Interviewer: A loop tryptophan stands out at this site on complement factor H-related protein 3 from Cricetidae. How does our 80-residue minibinder meet it?

The target, possibly one domain of the protein: MGWSGMLLLANVLLILWLSTAKGEVKPCDFPEIKNGGLYGAERHRPYFPVPIGKKFDYYCNKGFVAPSGMYWDNIHCTAQGWKPEFPCRRQCSFPYVEHGKLLEWKGSYLQDQSLKVKCHSGYSLPNGQDTIMCTENGWSPQPTCIRVSK

The starting binder: MKLILEYLSEEDYELILKKEKKYKEVMRKIRRKYLDAVESMKKEGEPDIDAMIMIKEDFKKQQKLNEKDFMLWLESFEED

This is the structural model for those sequences.
Amino acid sequence: MGWSGMLLLANVLLILWLSTAKGEVKPCDFPEIKNGGLYGAERHRPYFPVPIGKKFDYYCNKGFVAPSGMYWDNIHCTAQGWKPEFPCRRQCSFPYVEHGKLLEWKGSYLQDQSLKVKCHSGYSLPNGQDTIMCTENGWSPQPTCIRVSK
Amino acid sequence: MKLILEYLSEEDYELILKKEKKYKEVMRKIRRKYLDAVESMKKEGEPDIDAMIMIKEDFKKQQKLNEKDFMLWLESFEED
Repeated sequence: MGWSGMLLLANVLLILWLSTAKGEVKPCDFPEIKNGGLYGAERHRPYFPVPIGKKFDYYCNKGFVAPSGMYWDNIHCTAQGWKPEFPCRRQCSFPYVEHGKLLEWKGSYLQDQSLKVKCHSGYSLPNGQDTIMCTENGWSPQPTCIRVSK
Repeated sequence: MKLILEYLSEEDYELILKKEKKYKEVMRKIRRKYLDAVESMKKEGEPDIDAMIMIKEDFKKQQKLNEKDFMLWLESFEED
């Protein structure tokens, strides 16, 4: 076995040793990314489960964002499963409030955030409250102030 | 940034509504460009990691620039 063959064999053995040396736990199955998906999902799928520390690129569907505020980011395997646990969350748009208005503007309106609404005199939200919440499906209730019966 | 809307005129409030809508439309166009770039690379075979990094960073810059432009415009409505 020549010098070049010994180097190739050593490289292969090192790669194999790194693959098996830890008795790797592979706790992360293929991630189900609600409202998004893995980049190259079908290409990657046969190689799951994966070990802790493995990272993958993902994207979010229209209307959803990663925790960074971007439309894509990394998801990575940890001992507690995938992080971030909810990689795509709804970003609601600044609502037009029919017969009313918002009291303040924030930099973004992410899923589970609430806003206070001021309805015009004689109007209220359908739920009788003064807030709307950004949900996975958008604003709830709809940002429409309705006439209160007199 | 946090902007108090309660004391704005109806005219200024409506301007913010229109501008925010335009800001979101541009964001949708940026996202579409990214998705089209990924689809194009899929047709050419498996993209390499360096090319994907460059595309992601370019679209991140575009998103940040559009956000910056909108936030700078909003600052004209901040109270001193």

Designer: That is target Trp105, which touches binder Leu5, Phe70, Met71 and Leu74. The binder's opening loop forms backbone hydrogen bonds there, while its two helices reach a second aromatic patch around target Tyr39, Tyr71 and Trp72. All structures and outcomes here are computed, and none is a laboratory measurement. Each design mutates the best so far, which we call the template.

Interviewer: What happens with E6Y in the opening loop and R31I in helix 1?

Designer: The design underperforms in silico. In the template, binder Glu6 touches target Leu103 and hydrogen-bonds through its backbone to Lys101, while binder Arg31 bonds to the backbone of target Cys60 and rests on Tyr71. Isoleucine cannot make that side-chain bond, but the new pose is too uncertain to blame either mutation.

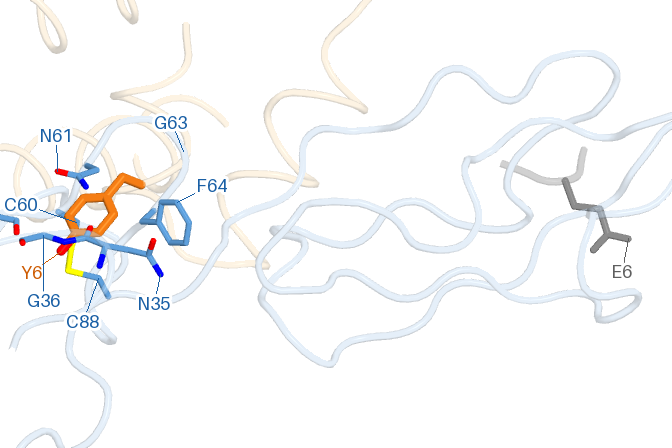
E6Y is laid onto the template's pose, with the old side chain gray, the new one orange and target residues including Tyr59, Cys60 and Asn61 blue. Here and below, any dashes link polar atoms that lie close in one sampled model; only those that persist from model to model count as bonds in the text.

Interviewer: And M1Q with L3I, both in the opening loop?

Designer: This pair also underperforms in silico. Binder Met1 only grazes target Trp105, Lys106 and Gly107, and binder Leu3 shares a backbone hydrogen bond with that tryptophan. The mutant cannot be placed reliably, so its contacts offer no explanation.

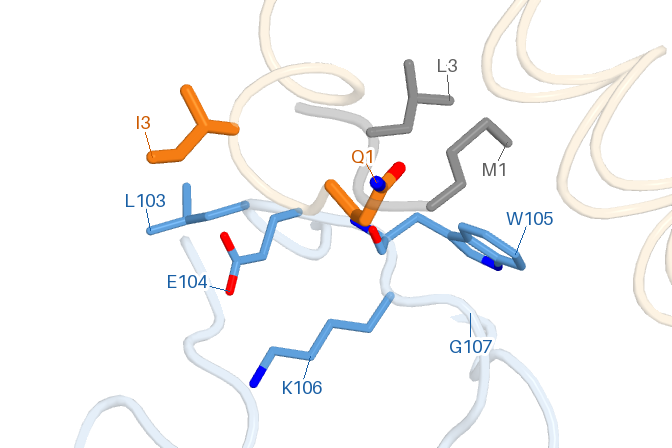
L3I and M1Q are overlaid on the template's pose beside target Leu103 through Gly107.

Interviewer: Suppose L3I comes with R32E in helix 1.

Designer: That outperforms the template in silico, and both mutations carry forward. Binder Ile3 keeps the backbone bond to target Trp105, while position 32 has no lasting contact before or after. Elsewhere, binder Tyr23 now meets target Trp105, and binder Lys24 bonds to the backbone of target Phe94. Isoleucine is evidently acceptable at position 3, though neither mutation can claim the gain alone.

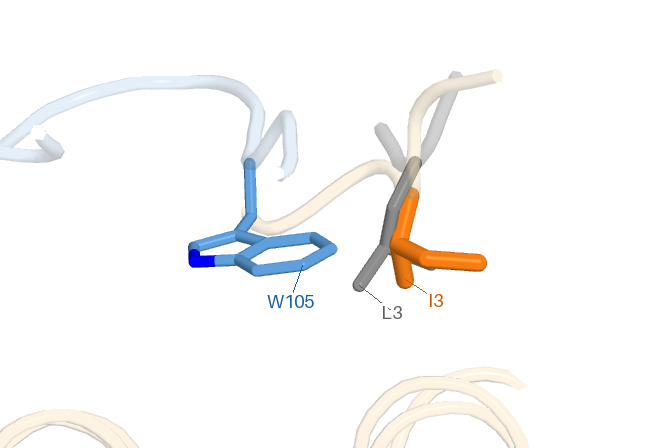
L3I appears beside target Trp105.

Interviewer: How about Y13W and V38Y in helix 1, plus F70L in helix 2?

Designer: In silico, it underperforms by a wide margin. Binder Tyr13 lies against target Lys101 and bonds to the backbone of Leu102. Binder Val38 touches target Tyr39 and Trp72, and binder Phe70 meets target Trp105. No dependable pose emerges for the replacements. Losing the tyrosine hydroxyl is one plausible cost, but all three side chains change size.

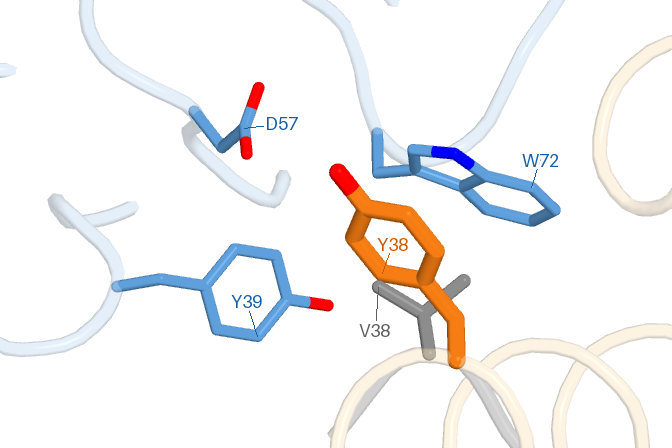
V38Y is superimposed on the template's pose with target Tyr39, Asp57 and Trp72.

Interviewer: What do L35Y and K42W do in helix 1?

Designer: They leave the design about level in silico, so the template stays. Binder Leu35 rests on target Tyr71 and Trp72, whereas tyrosine only skims the patch. At binder position 42, a salt bridge to target Asp57 gives way to tryptophan packing against Tyr39, Gly40 and Asp57. The new packing may offset the losses.

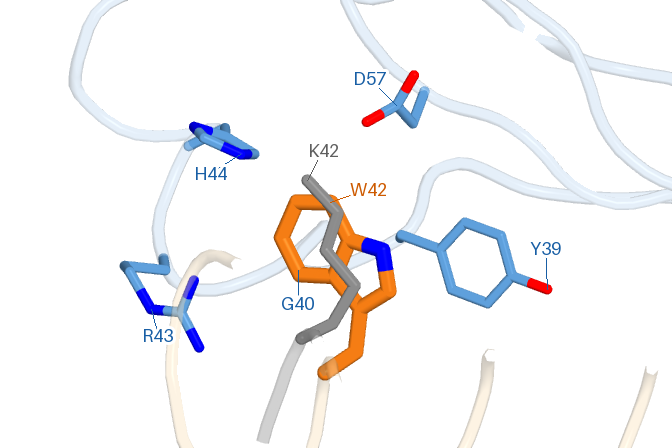
K42W is shown with target Tyr39, Gly40, Arg43, His44 and Asp57.

Interviewer: And Y13W with R31F, along the same helix?

Designer: The design underperforms heavily in silico. Binder Tyr13 normally bonds to target Leu102 and binder Arg31 leans on target Tyr71, but where their replacements sit is unclear. Both designs containing Y13W fall far behind, which casts suspicion on it without isolating it.

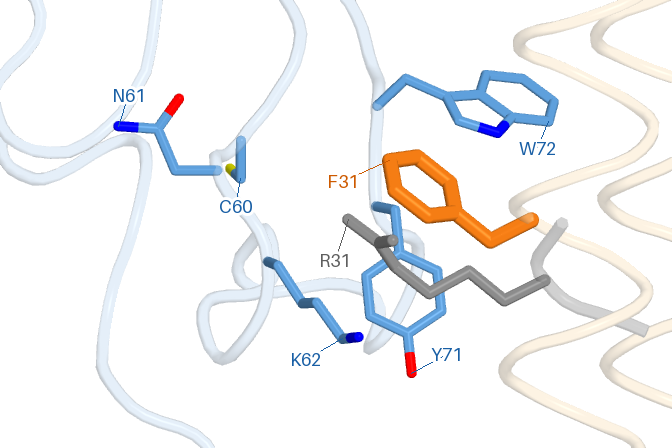
R31F is drawn with target Cys60, Asn61, Lys62, Tyr71 and Trp72.

Interviewer: What about R31E and L35F in helix 1, with K56E in helix 2?

Designer: Together they outperform the template in silico and are kept. Binder Glu31 retains arginine's contact with target Tyr71 and adds a hydrogen bond to it. Binder Phe35 spans target Asn61, Lys62 and Tyr71, where leucine met Tyr71 and Trp72. Binder Glu56 stays on target Met70 but gives up Trp72 and a salt bridge to Asp73. The broad ring, and less positive charge near target Lys62, may suit this patch.

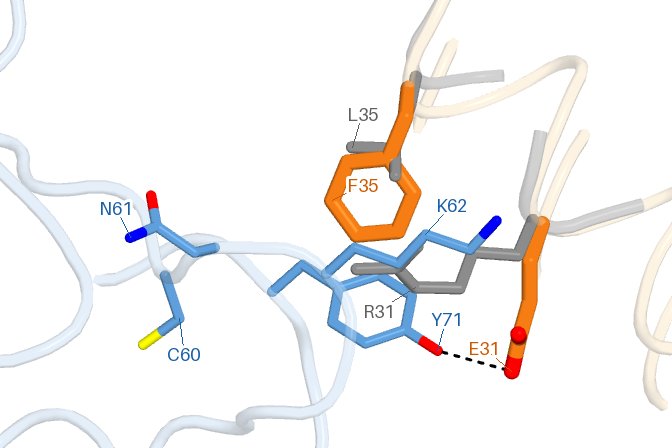
L35F and R31E appear with target Cys60, Asn61, Lys62 and Tyr71, the old binder laid onto the new pose.

Interviewer: How do I49K and K60Q fare in helix 2?

Designer: This design outperforms in silico and becomes the template. Binder Ile49 hardly reaches target Asp57, whereas lysine forms a salt bridge with it. At binder position 60, glutamine has a lighter touch on target Met70 than lysine. Pairing opposite charges is the likelier benefit, although the mutations come together.

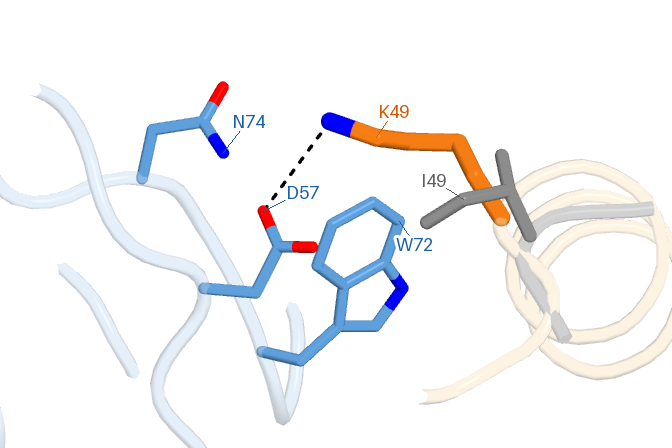
I49K is shown near target Asp57, Trp72 and Asn74.

Interviewer: Take L5V and E6R in the opening loop, with K49G in helix 2.

Designer: That combination underperforms sharply in silico and has no trustworthy pose. Binder Leu5 nestles among target Phe94, Leu103, Glu104 and Trp105, with binder Glu6 also on Leu103. Glycine cannot keep binder Lys49's salt bridge to target Asp57 and may loosen the helix, though the loop mutations could contribute too.

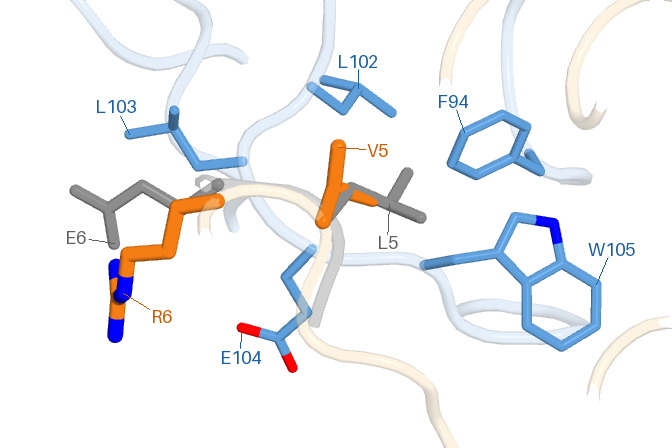
L5V and E6R are drawn with target Phe94 and Leu102 through Trp105.

Interviewer: What of K42Y in helix 1 and E46K in the loop between the helices?

Designer: The pair underperforms in silico. Binder Lys42 touches target Tyr39 and Tyr59, but tyrosine keeps only Tyr39. Binder Glu46 hydrogen-bonds to target His44, while lysine finds no stable partner. Removing a negative charge near target Asp57 might seem helpful, but the lost contacts apparently outweigh any relief.

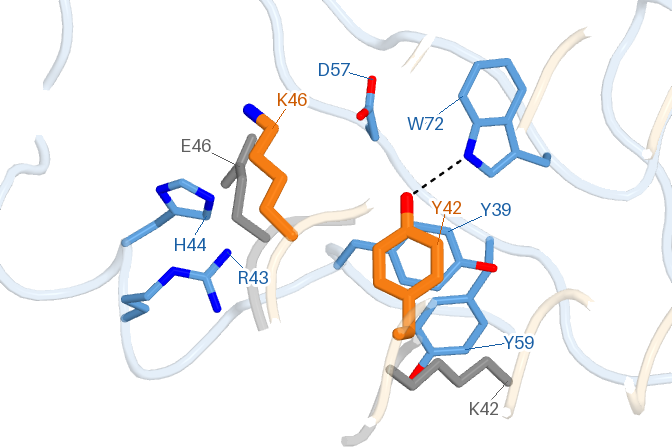
K42Y and E46K appear among target residues including Tyr39, His44, Asp57 and Tyr59.

Interviewer: And V38L in helix 1 with F59I in helix 2?

Designer: In silico they outperform the template, so both carry forward. Binder Val38 by now only brushes target Tyr39, and the longer leucine settles against target Tyr59. Binder Ile59 largely gives up phenylalanine's contact with target Tyr71. Binder Glu46 gains contacts with target Gly40 and Glu42, including a bond to the latter's backbone, while binder Glu31 loses its bond to target Tyr71. This end of the binder may simply seat better.

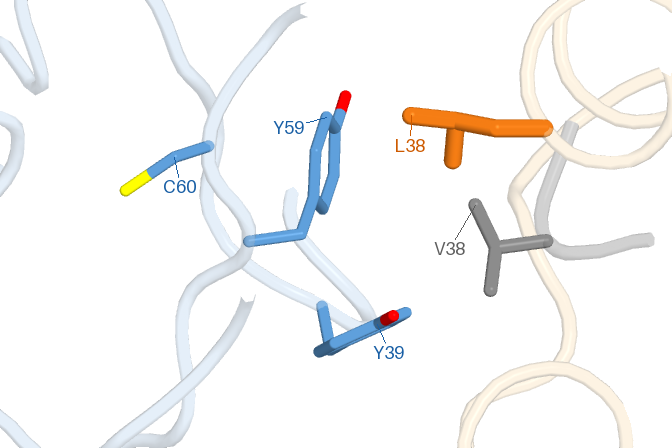
V38L is shown with target Tyr39, Tyr59 and Cys60.

Interviewer: What follows from Y23L in helix 1 and Q60D in helix 2?

Designer: The design underperforms severely in silico. Binder Tyr23 lies against target Trp105 and binder Gln60 against target Met70, and neither shorter replacement holds a contact. Binder Glu46 also loses target Gly40 and Glu42. Reach probably matters at one or both mutated positions.

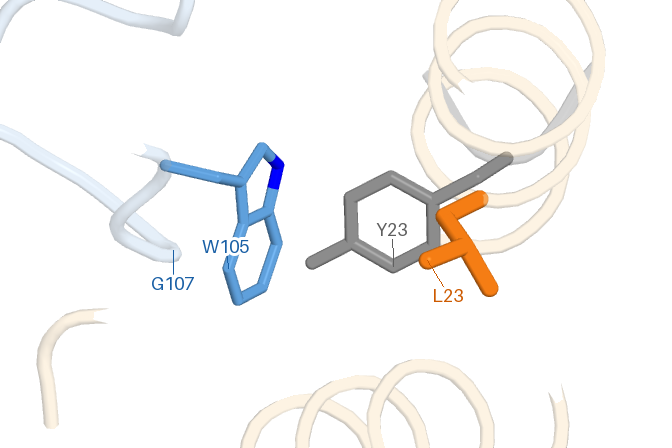
Y23L appears with target Trp105 and Gly107.

Interviewer: How does E6K in the opening loop do with L17Q in helix 1?

Designer: It roughly ties in silico and is not kept. Binder Lys6, like glutamate, touches target Leu103 and shares a backbone hydrogen bond with it, which needs no particular charge. Binder Gln17 keeps leucine's contact with target Tyr96 but loses Phe94, with no evident net cost.

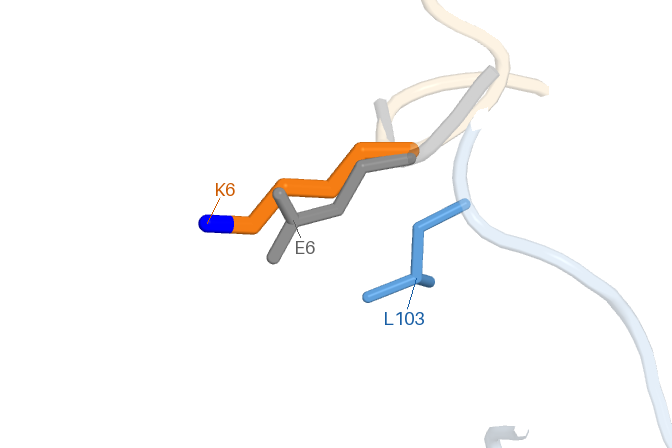
E6K is drawn beside target Leu103.

Interviewer: And L17M with F35W, both in helix 1?

Designer: The result is on a par in silico, leaving the template unchanged. Binder Met17 covers target Phe94 and Tyr96 as leucine does, and binder Trp35 meets target Asn61, Lys62 and Tyr71 as phenylalanine does. Similar chemistry seems to do the same job, and new bonds from binder Glu46 to the target backbone bring no clear advantage.

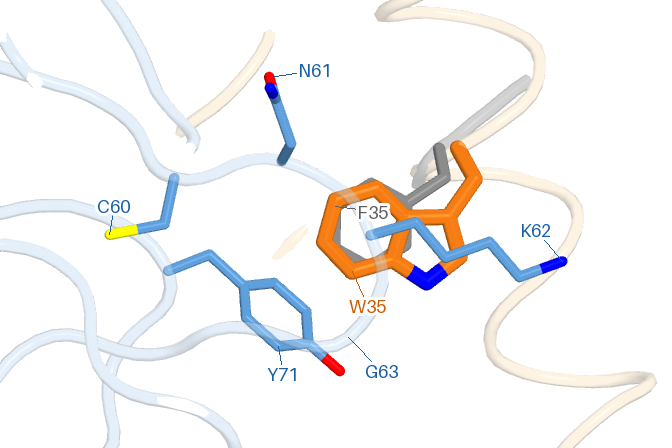
F35W is shown with target Cys60 through Gly63 and Tyr71.

Interviewer: What about L5V in the opening loop, E20K in helix 1 and F70W in helix 2?

Designer: They roughly match the template in silico and are set aside. Binder Val5 keeps the backbone bond to target Leu103 but loses Phe94. Binder Lys20 stays on target Phe94 and trades glutamate's hydrogen bond to Tyr96 for contact with Trp105. Binder Trp70 only grazes that tryptophan, and binder Tyr23 leaves it as binder Tyr13 arrives. These exchanges may cancel out, and L5V is tolerable in this company.

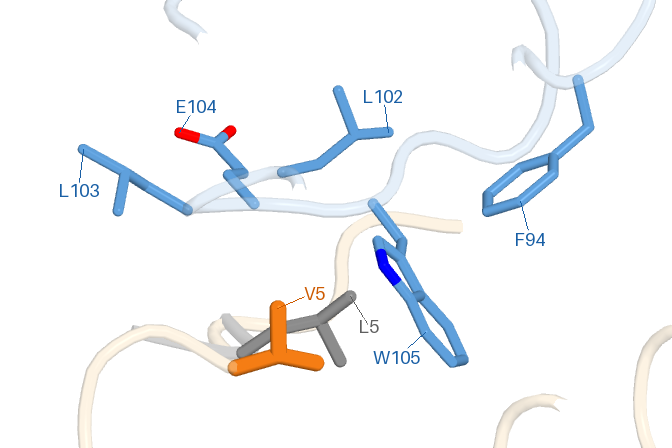
L5V appears beside target Phe94 and Leu102 through Trp105.

Interviewer: And E6A in the opening loop, Y34R in helix 1 and K49Q in helix 2?

Designer: This one underperforms greatly in silico. Binder Ala6 preserves the contacts with target Leu103, and binder Arg34 still touches target Tyr71. Binder Gln49, however, replaces the salt bridge to target Asp57 with a hydrogen bond and loses Tyr39, while binder Leu38 leaves target Tyr59. Both designs that remove Lys49 fall far behind, suggesting its charge matters, though neither changes it alone.

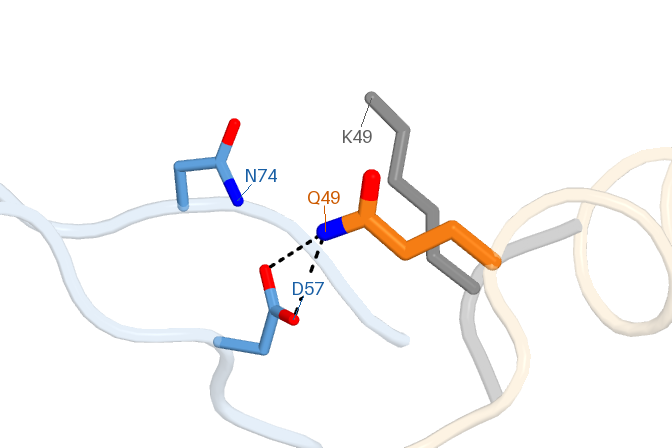
K49Q is drawn with target Asp57 and Asn74, the old binder laid onto the new pose.

Interviewer: Which design is best overall?

Designer: The one carrying L3I, R31E, R32E, L35F, V38L, I49K, K56E, F59I and K60Q. It far outperforms the start in silico, and its interface is predicted with confidence.

Its sequence: MKIILEYLSEEDYELILKKEKKYKEVMRKIEEKYFDALESMKKEGEPDKDAMIMIEEDIQKQQKLNEKDFMLWLESFEED

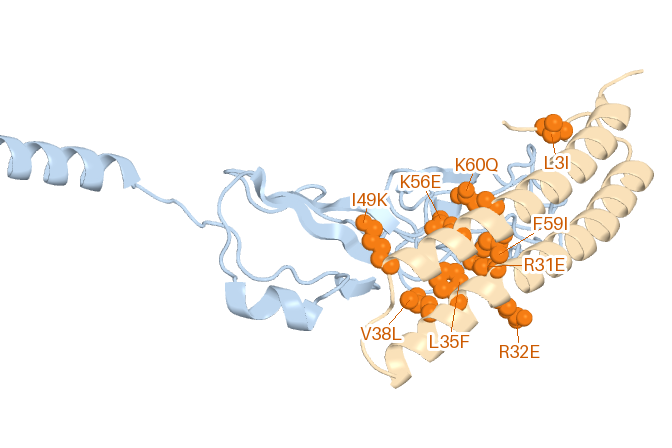
The whole final complex shows the target in pale blue and the binder in pale orange, with side chains that differ from the start as orange spheres.

Interviewer: So what does this target want from a binder?

Designer: The predictions favor an opening loop whose backbone, at positions 3, 5 and 6, pairs with target Leu103 and Trp105. Aromatic and other hydrophobic side chains at binder positions 5, 23, 70, 71 and 74 surround that tryptophan. Binder Tyr13 bonds to target Leu102, and binder Leu17 and Glu20 cover target Phe94 and Tyr96.

At the second patch, they favor an aromatic at binder position 35 against target Asn61, Lys62 and Tyr71, leucine at 38 against target Tyr59, glutamate at 46 by the backbone of target Glu42, and lysine at 49 opposite target Asp57.

Binder positions 5, 6 and 17 appear to allow some variation. With the caution that every mutation comes in company, the predictions argue against tryptophan at 13, shortening 23 and 60 together, reversing the charge at 46, and removing the positive charge at 49.